# Shaping a minibinder against an Achromobacter surface-adhesin E family protein

The target is a surface-adhesin E family protein from Achromobacter, possibly one domain of it.

Target sequence: MKGRKTIGAILLLAGSSAFATDWVELGSTERMTISIGVDQATRSGDTVVAFFRTDYSPAMTSSDSPPYDRSQIEIRVNCADLSMRAVETTYFMNERAIGSKPLTKSDEHFVLRSVGYRIERLAC

Starting binder sequence: MKRIYPKEKLVKLGREAFEEFFKEMKEDAKNGKLFPPDEENDPKYLEYIASKIYVSIIDYLIEQ

A model of the two together, with the target as the first chain:
Amino acid sequence: MKGRKTIGAILLLAGSSAFATDWVELGSTERMTISIGVDQATRSGDTVVAFFRTDYSPAMTSSDSPPYDRSQIEIRVNCADLSMRAVETTYFMNERAIGSKPLTKSDEHFVLRSVGYRIERLAC
Amino acid sequence: MKRIYPKEKLVKLGREAFEEFFKEMKEDAKNGKLFPPDEENDPKYLEYIASKIYVSIIDYLIEQ
């Protein structure tokens, strides 16, 4: 039976990440594949929370950071004032987390200026 | 009360949102906006574009 074998092949890496979140691909460009965390998109009162993943091909490189080929981001929307913020972005290389960055309110404000324009047109 | 968006609906709406954003992005490129080809490898620029995609998807989720 498939589910019986807990052989050490799932020693530490695959077991923890594979069971934590199912990512479903929504679409891709030449450089990016965008996925959403299913079963994690929720609404509670005026708050919407969603988790996204972007896979980059080729890996992103810069002089300021180690290379990464994936980012995962938690986004929270407050429907009461039509604001959106990125709570945290985690970067990966070869499925290994290499760091995270909580976004400041000012960074969120620049992104939210585009978002807020669209969100104001939507019924929350 | 906390509500989880159903998986099938989330995926369907997310894919529709992505396709709509991609269509809008092509129109913006024709109008001389958004994506200078020489900056396509800039991590800040690509992350900004990913964020705009996330926004478009969230707009669809909020409507539902």

All structures and binding outcomes here are computed rather than measured.

## Helix 3 and the N-terminal loop

Does D59S+E63S hurt or help the binder's predicted binding? Neither, so the starting design remains the template, the best design so far. Serine 59 keeps D59's contact with target L122 but loses R118, while position 63 only grazes the target either way. Neither acid seems essential.

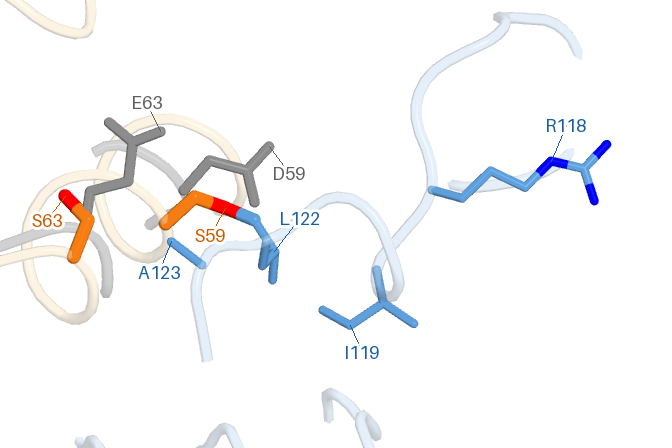
D59S+E63S beside target R118, L122 and A123, with old side chains gray, new ones orange and target residues blue. In every panel, a dashed line is a polar contact in that particular model; the text goes by what most predictions agree on, which may be fewer bonds.

In predicted binding, is I57L an improvement or a regression? A regression. I57, in helix 3, lies against target L26 and F52, whereas leucine reaches only F52. The two side chains are the same size, so shape probably matters here.

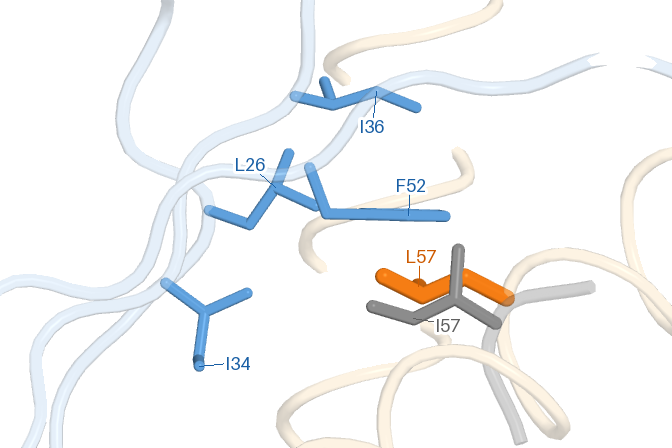
I57L with target L26, I34, I36 and F52.

If we introduce A50E+Y54F+L61E, does predicted binding go down? Yes, it drops, and no reliable pose emerges. In the template, Y54 nestles among target I34, F52, I73 and I75 and hydrogen-bonds to T54, which phenylalanine cannot do. The glutamates also bring charge to positions bordering largely hydrophobic target surface. Any of these could be responsible.

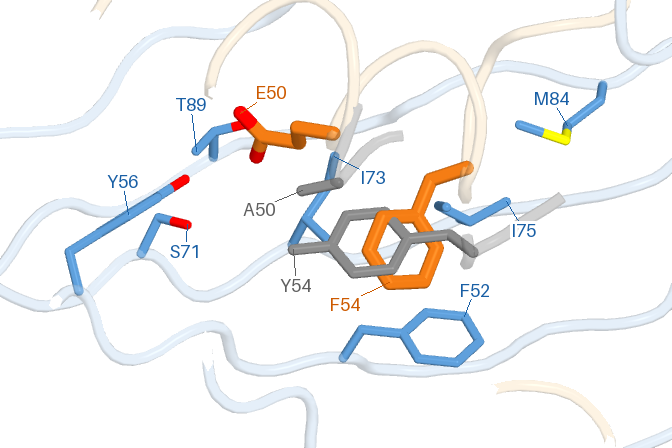
Y54F and A50E, overlaid on the earlier pose, near target F52, Y56, I73 and I75.

Does Y5E+S56T+E63K retain less predicted affinity than the template? Yes, it retains less. Y5, in the N-terminal loop, rests on target A41, T42 and R43 and makes a backbone hydrogen bond with A41; glutamate holds no lasting contact. T56 loses serine's hydrogen bond to target R118, and K63 merely brushes the target. Neighboring loop contacts also vanish, making Y5E a likely but unproven cause.

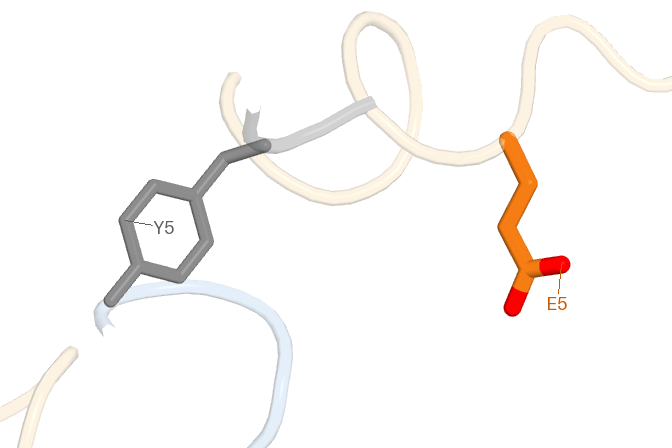
Y5E, with the old binder overlaid on the new pose and no target residue close enough to draw.

## The edges of the interface

Is E24D predicted to be a stronger binder? No, it binds about as well, and the template stands. The shorter side chain gives up the salt bridge from helix 1 to target R118. That bridge evidently adds little, as is common for exposed charge pairs.

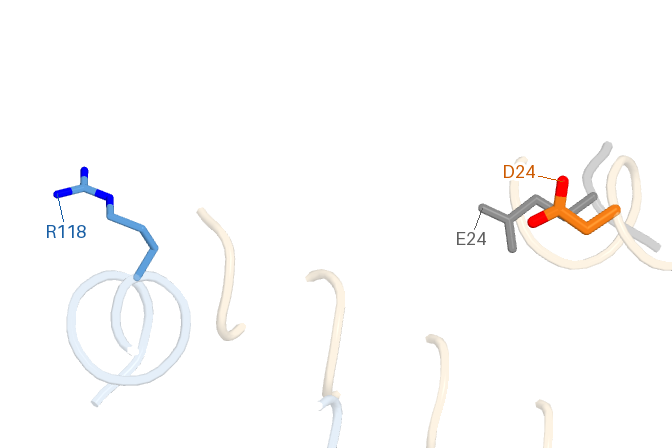
E24D beside target R118.

Does L46M+V55R+S56N, all in helix 3, hurt or help predicted binding? Neither, and it is set aside. M46 covers target R31, M32 and M60 just as leucine does. R55 keeps valine's contact with target M84 and adds a hydrogen bond to the L82 backbone, while N56 loses the one to R118. The gain and loss may cancel, or both may be minor.

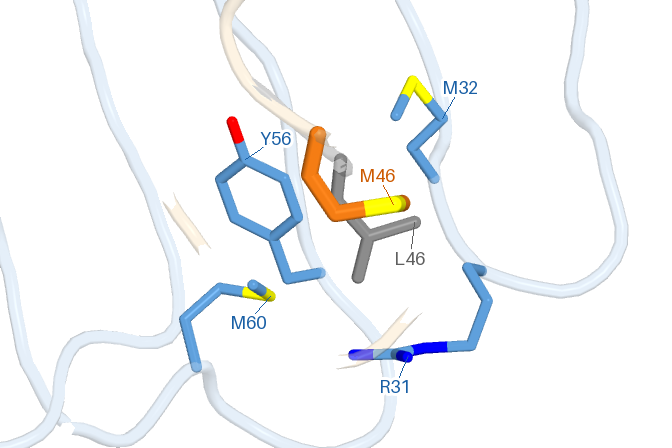
L46M with target R31, M32, Y56 and M60.

In predicted binding, is K2E an improvement or a regression? An improvement, and it becomes the template. K2 lies on target T42 and S44; E2 instead pairs its backbone with R43. The loop slides by one residue: binder I4 takes over the backbone bond to target A41, and binder R3 forms a salt bridge with target D39. Removing a positive charge near target R43 may help.

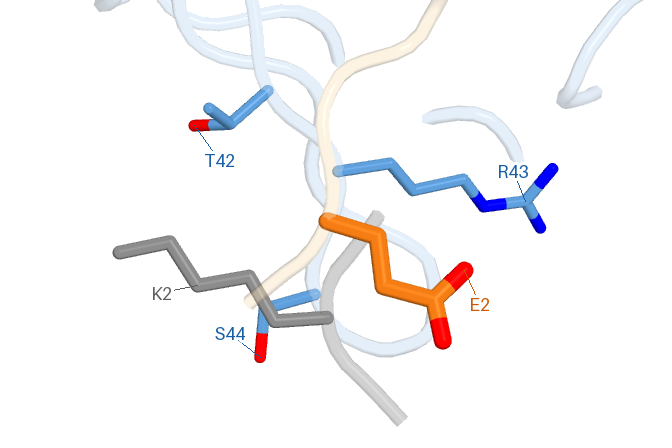
K2E beside target T42, R43 and S44.

## The central hydrophobic surface and its surroundings

If we introduce V11T+F18Y+Q64E, does predicted binding go down? Yes, it drops sharply. In helix 1, T11 still touches target V24, while Y18 gains a hydrogen bond to the target's S28 backbone but loses phenylalanine's contact with I34. Position 64 stays clear of the target, and the N-terminal loop slips back. Adding hydroxyls at hydrophobic contacts may be costly, though no single change is isolated.

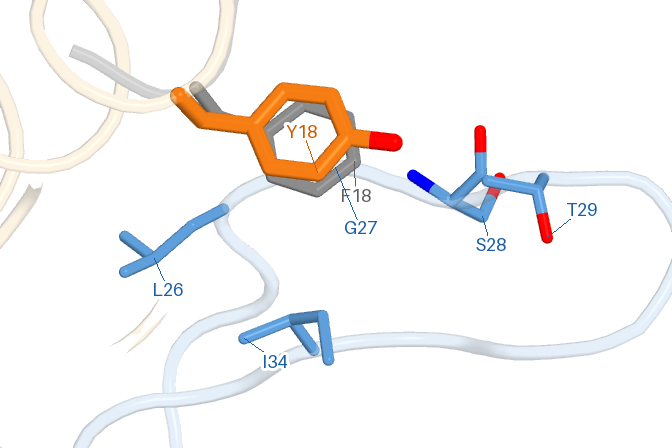
F18Y with target L26, G27, S28 and I34.

Does M1L+I58K+D59E retain less predicted affinity than the template? Yes, far less, with no dependable pose. In the template, M1 touches target T42, D59 has no stable contact, and I58 sits against target F52 and M84. The other changes are conservative, so the likeliest cause is lysine's charge in a hydrophobic site.

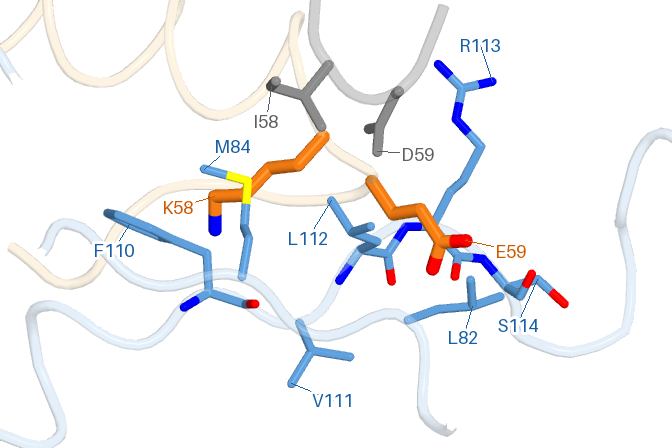
I58K and D59E, overlaid on the earlier pose, near target L82, M84, F110 and V111.

Is E2S+Y54W+V55Y predicted to be a stronger binder? No, it is much weaker. W54 keeps most of tyrosine's contacts, including the hydrogen bond to target T54, but loses I34. Y55 extends beyond target M84 to I75 and V111, and S2 trades the backbone bond to R43 for contact with S44. Adjacent bulky rings may fit poorly, but the contacts do not explain so large a drop.

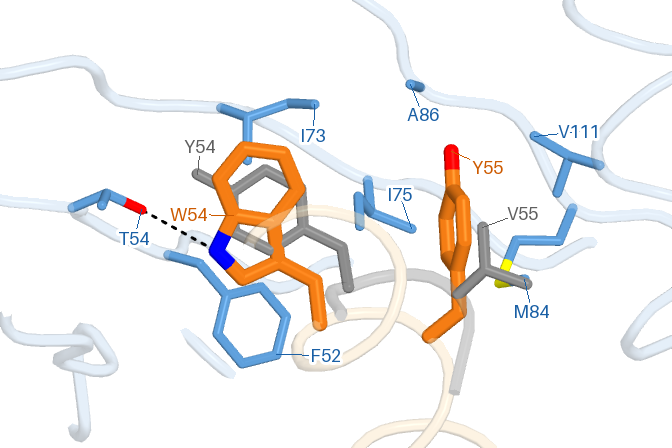
Y54W and V55Y with target F52, T54, I75, M84 and V111.

Does Y48E+I57V+I58M hurt or help predicted binding? It helps, and all three changes enter the template. The pose shifts, and the loop returns to its original backbone pairing. Where I58 touches target F52 and M84, flexible M58 also reaches V48, V49, A50, I75 and V77, plausibly filling the pocket better. E48, previously out of contact, just skims target S114. V57 keeps target F52 and loses L26, as leucine does, so losing L26 need not be decisive.

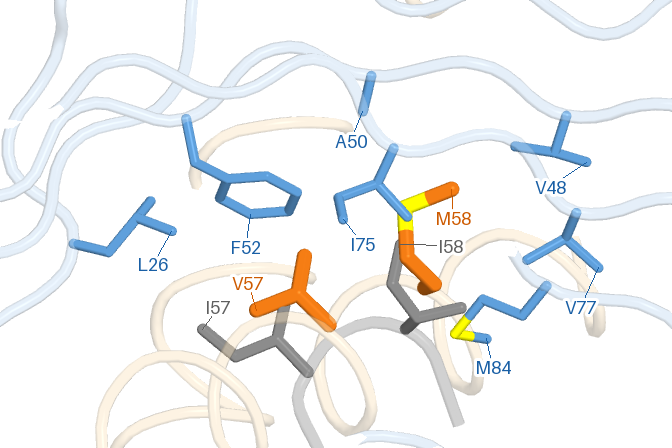
I58M and I57V with target L26, V48, F52, I75, V77 and M84.

In predicted binding, is E2W+F18T+D59I an improvement or a regression? Neither; it performs on par and is not kept. W2 spreads beyond target T42 and S44 onto R43, T47 and V49. T18 keeps target L26 but loses G27, S28 and I34, while I59 touches L122 as aspartate does. Gains in the loop may offset losses in helix 1.

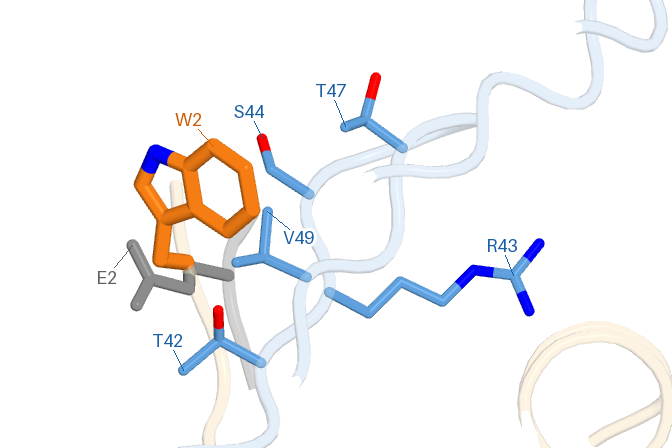
E2W with target T42, R43, S44, T47 and V49.

If we introduce M58R, does predicted binding go down? Yes, it drops steeply, and the model finds no convincing pose. This change stands alone, so the effect belongs to position 58. Arginine replaces a side chain enclosed by target V48, F52, I75, V77 and M84, which probably cannot compensate for a buried charge.

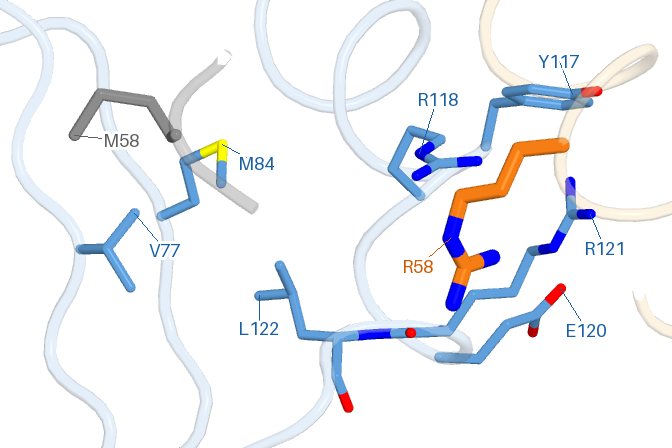
M58R, overlaid on the earlier pose, near target V77, M84, Y117 and R118.

## Along helix 3 and its neighbors

Does S56T+I62A retain less predicted affinity than the template? No, it holds more, and both changes are carried forward. A62 keeps the backbone hydrogen bond to target R43 and the contact with C124, but gives up isoleucine's contacts with V48 and V77. T56 lightly touches target Y117, where serine has no steady partner. Alanine may let the helix settle more comfortably, but the contacts alone do not explain the gain.

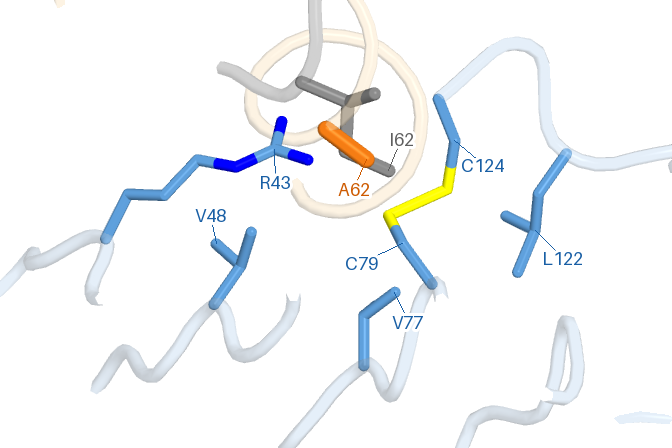
I62A with target R43, V48, V77, C79 and C124.

Is R3P+Y54M+T56S predicted to be a stronger binder? No, it is far weaker and has no trustworthy pose. Proline lacks the amide hydrogen that R3 can offer to the target's R43 backbone. Methionine lacks both the ring that Y54 sets against target F52 and the hydroxyl that bonds to T54. S56 restores a previously tolerated residue near target Y117, so suspicion falls on the other changes.

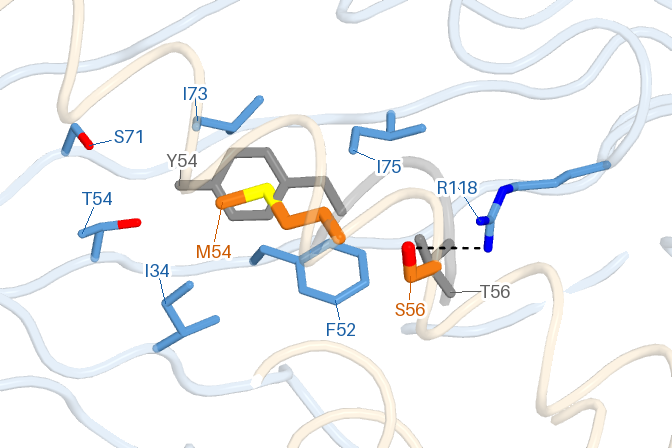
Y54M and T56S with target I34, F52, T54, I73, I75 and R118.

Does R15I+M58R hurt or help predicted binding? It hurts greatly, again leaving no credible pose. R15, in helix 1, only grazes target L26 in the template, whereas M58 fills the hydrophobic pocket by F52. M58R alone is enough for such a collapse, so this round shows only that R15I does not rescue it.

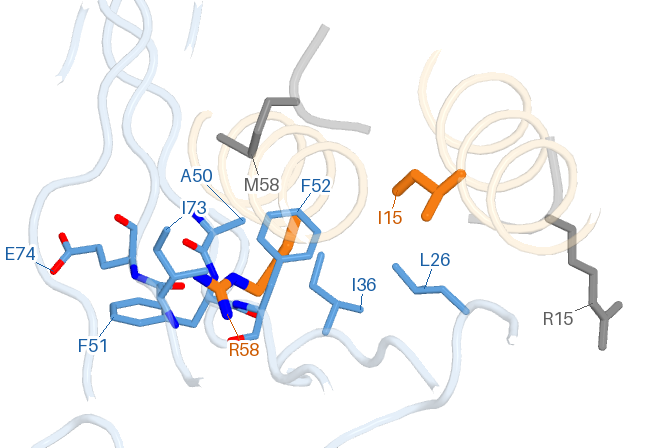
M58R and R15I, overlaid on the earlier pose, near target L26, I36, A50 and F52.

## What the target wants

The best design carries K2E+Y48E+S56T+I57V+I58M+I62A. It is predicted to bind far better than the start, with a confidently modelled interface.

Final binder sequence: MERIYPKEKLVKLGREAFEEFFKEMKEDAKNGKLFPPDEENDPKYLEEIASKIYVTVMDYLAEQ

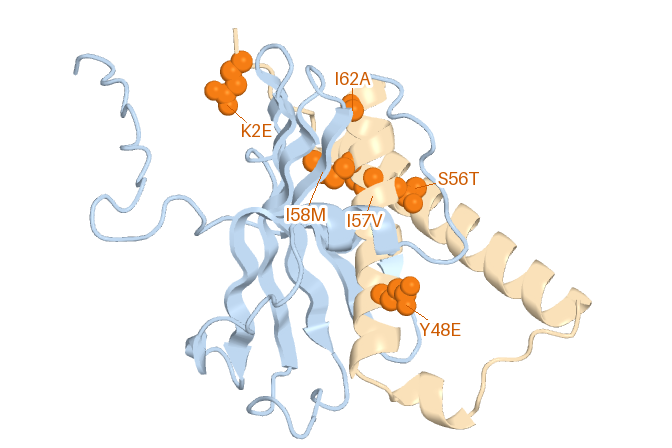
The final complex, with the target pale blue, the binder pale orange and side chains that differ from the start as orange spheres.

The predictions favor a hydrophobic face on helix 3 laid against the target's strands around F52. Binder position 58 suits a flexible, nonpolar side chain such as methionine. Position 54 appears to want tyrosine, with its ring against target I34, F52, I73 and I75 and its hydroxyl at T54, although every replacement comes with other changes. Position 57 accepts beta-branched isoleucine or valine, and position 62 can be as small as alanine.

Around this core, the predictions favor an N-terminal loop that pairs its backbone with target A41 and R43, with tyrosine at 5 and glutamate rather than lysine at 2. Binder V11 and F18 supply further nonpolar contact, while positions 24, 56, 59 and 63 seem more forgiving.

The clearest things to avoid are positive charge at 58 and leucine at 57. Proline at 3, enlarged side chains at both 54 and 55, and added hydroxyls at both 11 and 18 are also suspect, on evidence from combined changes only.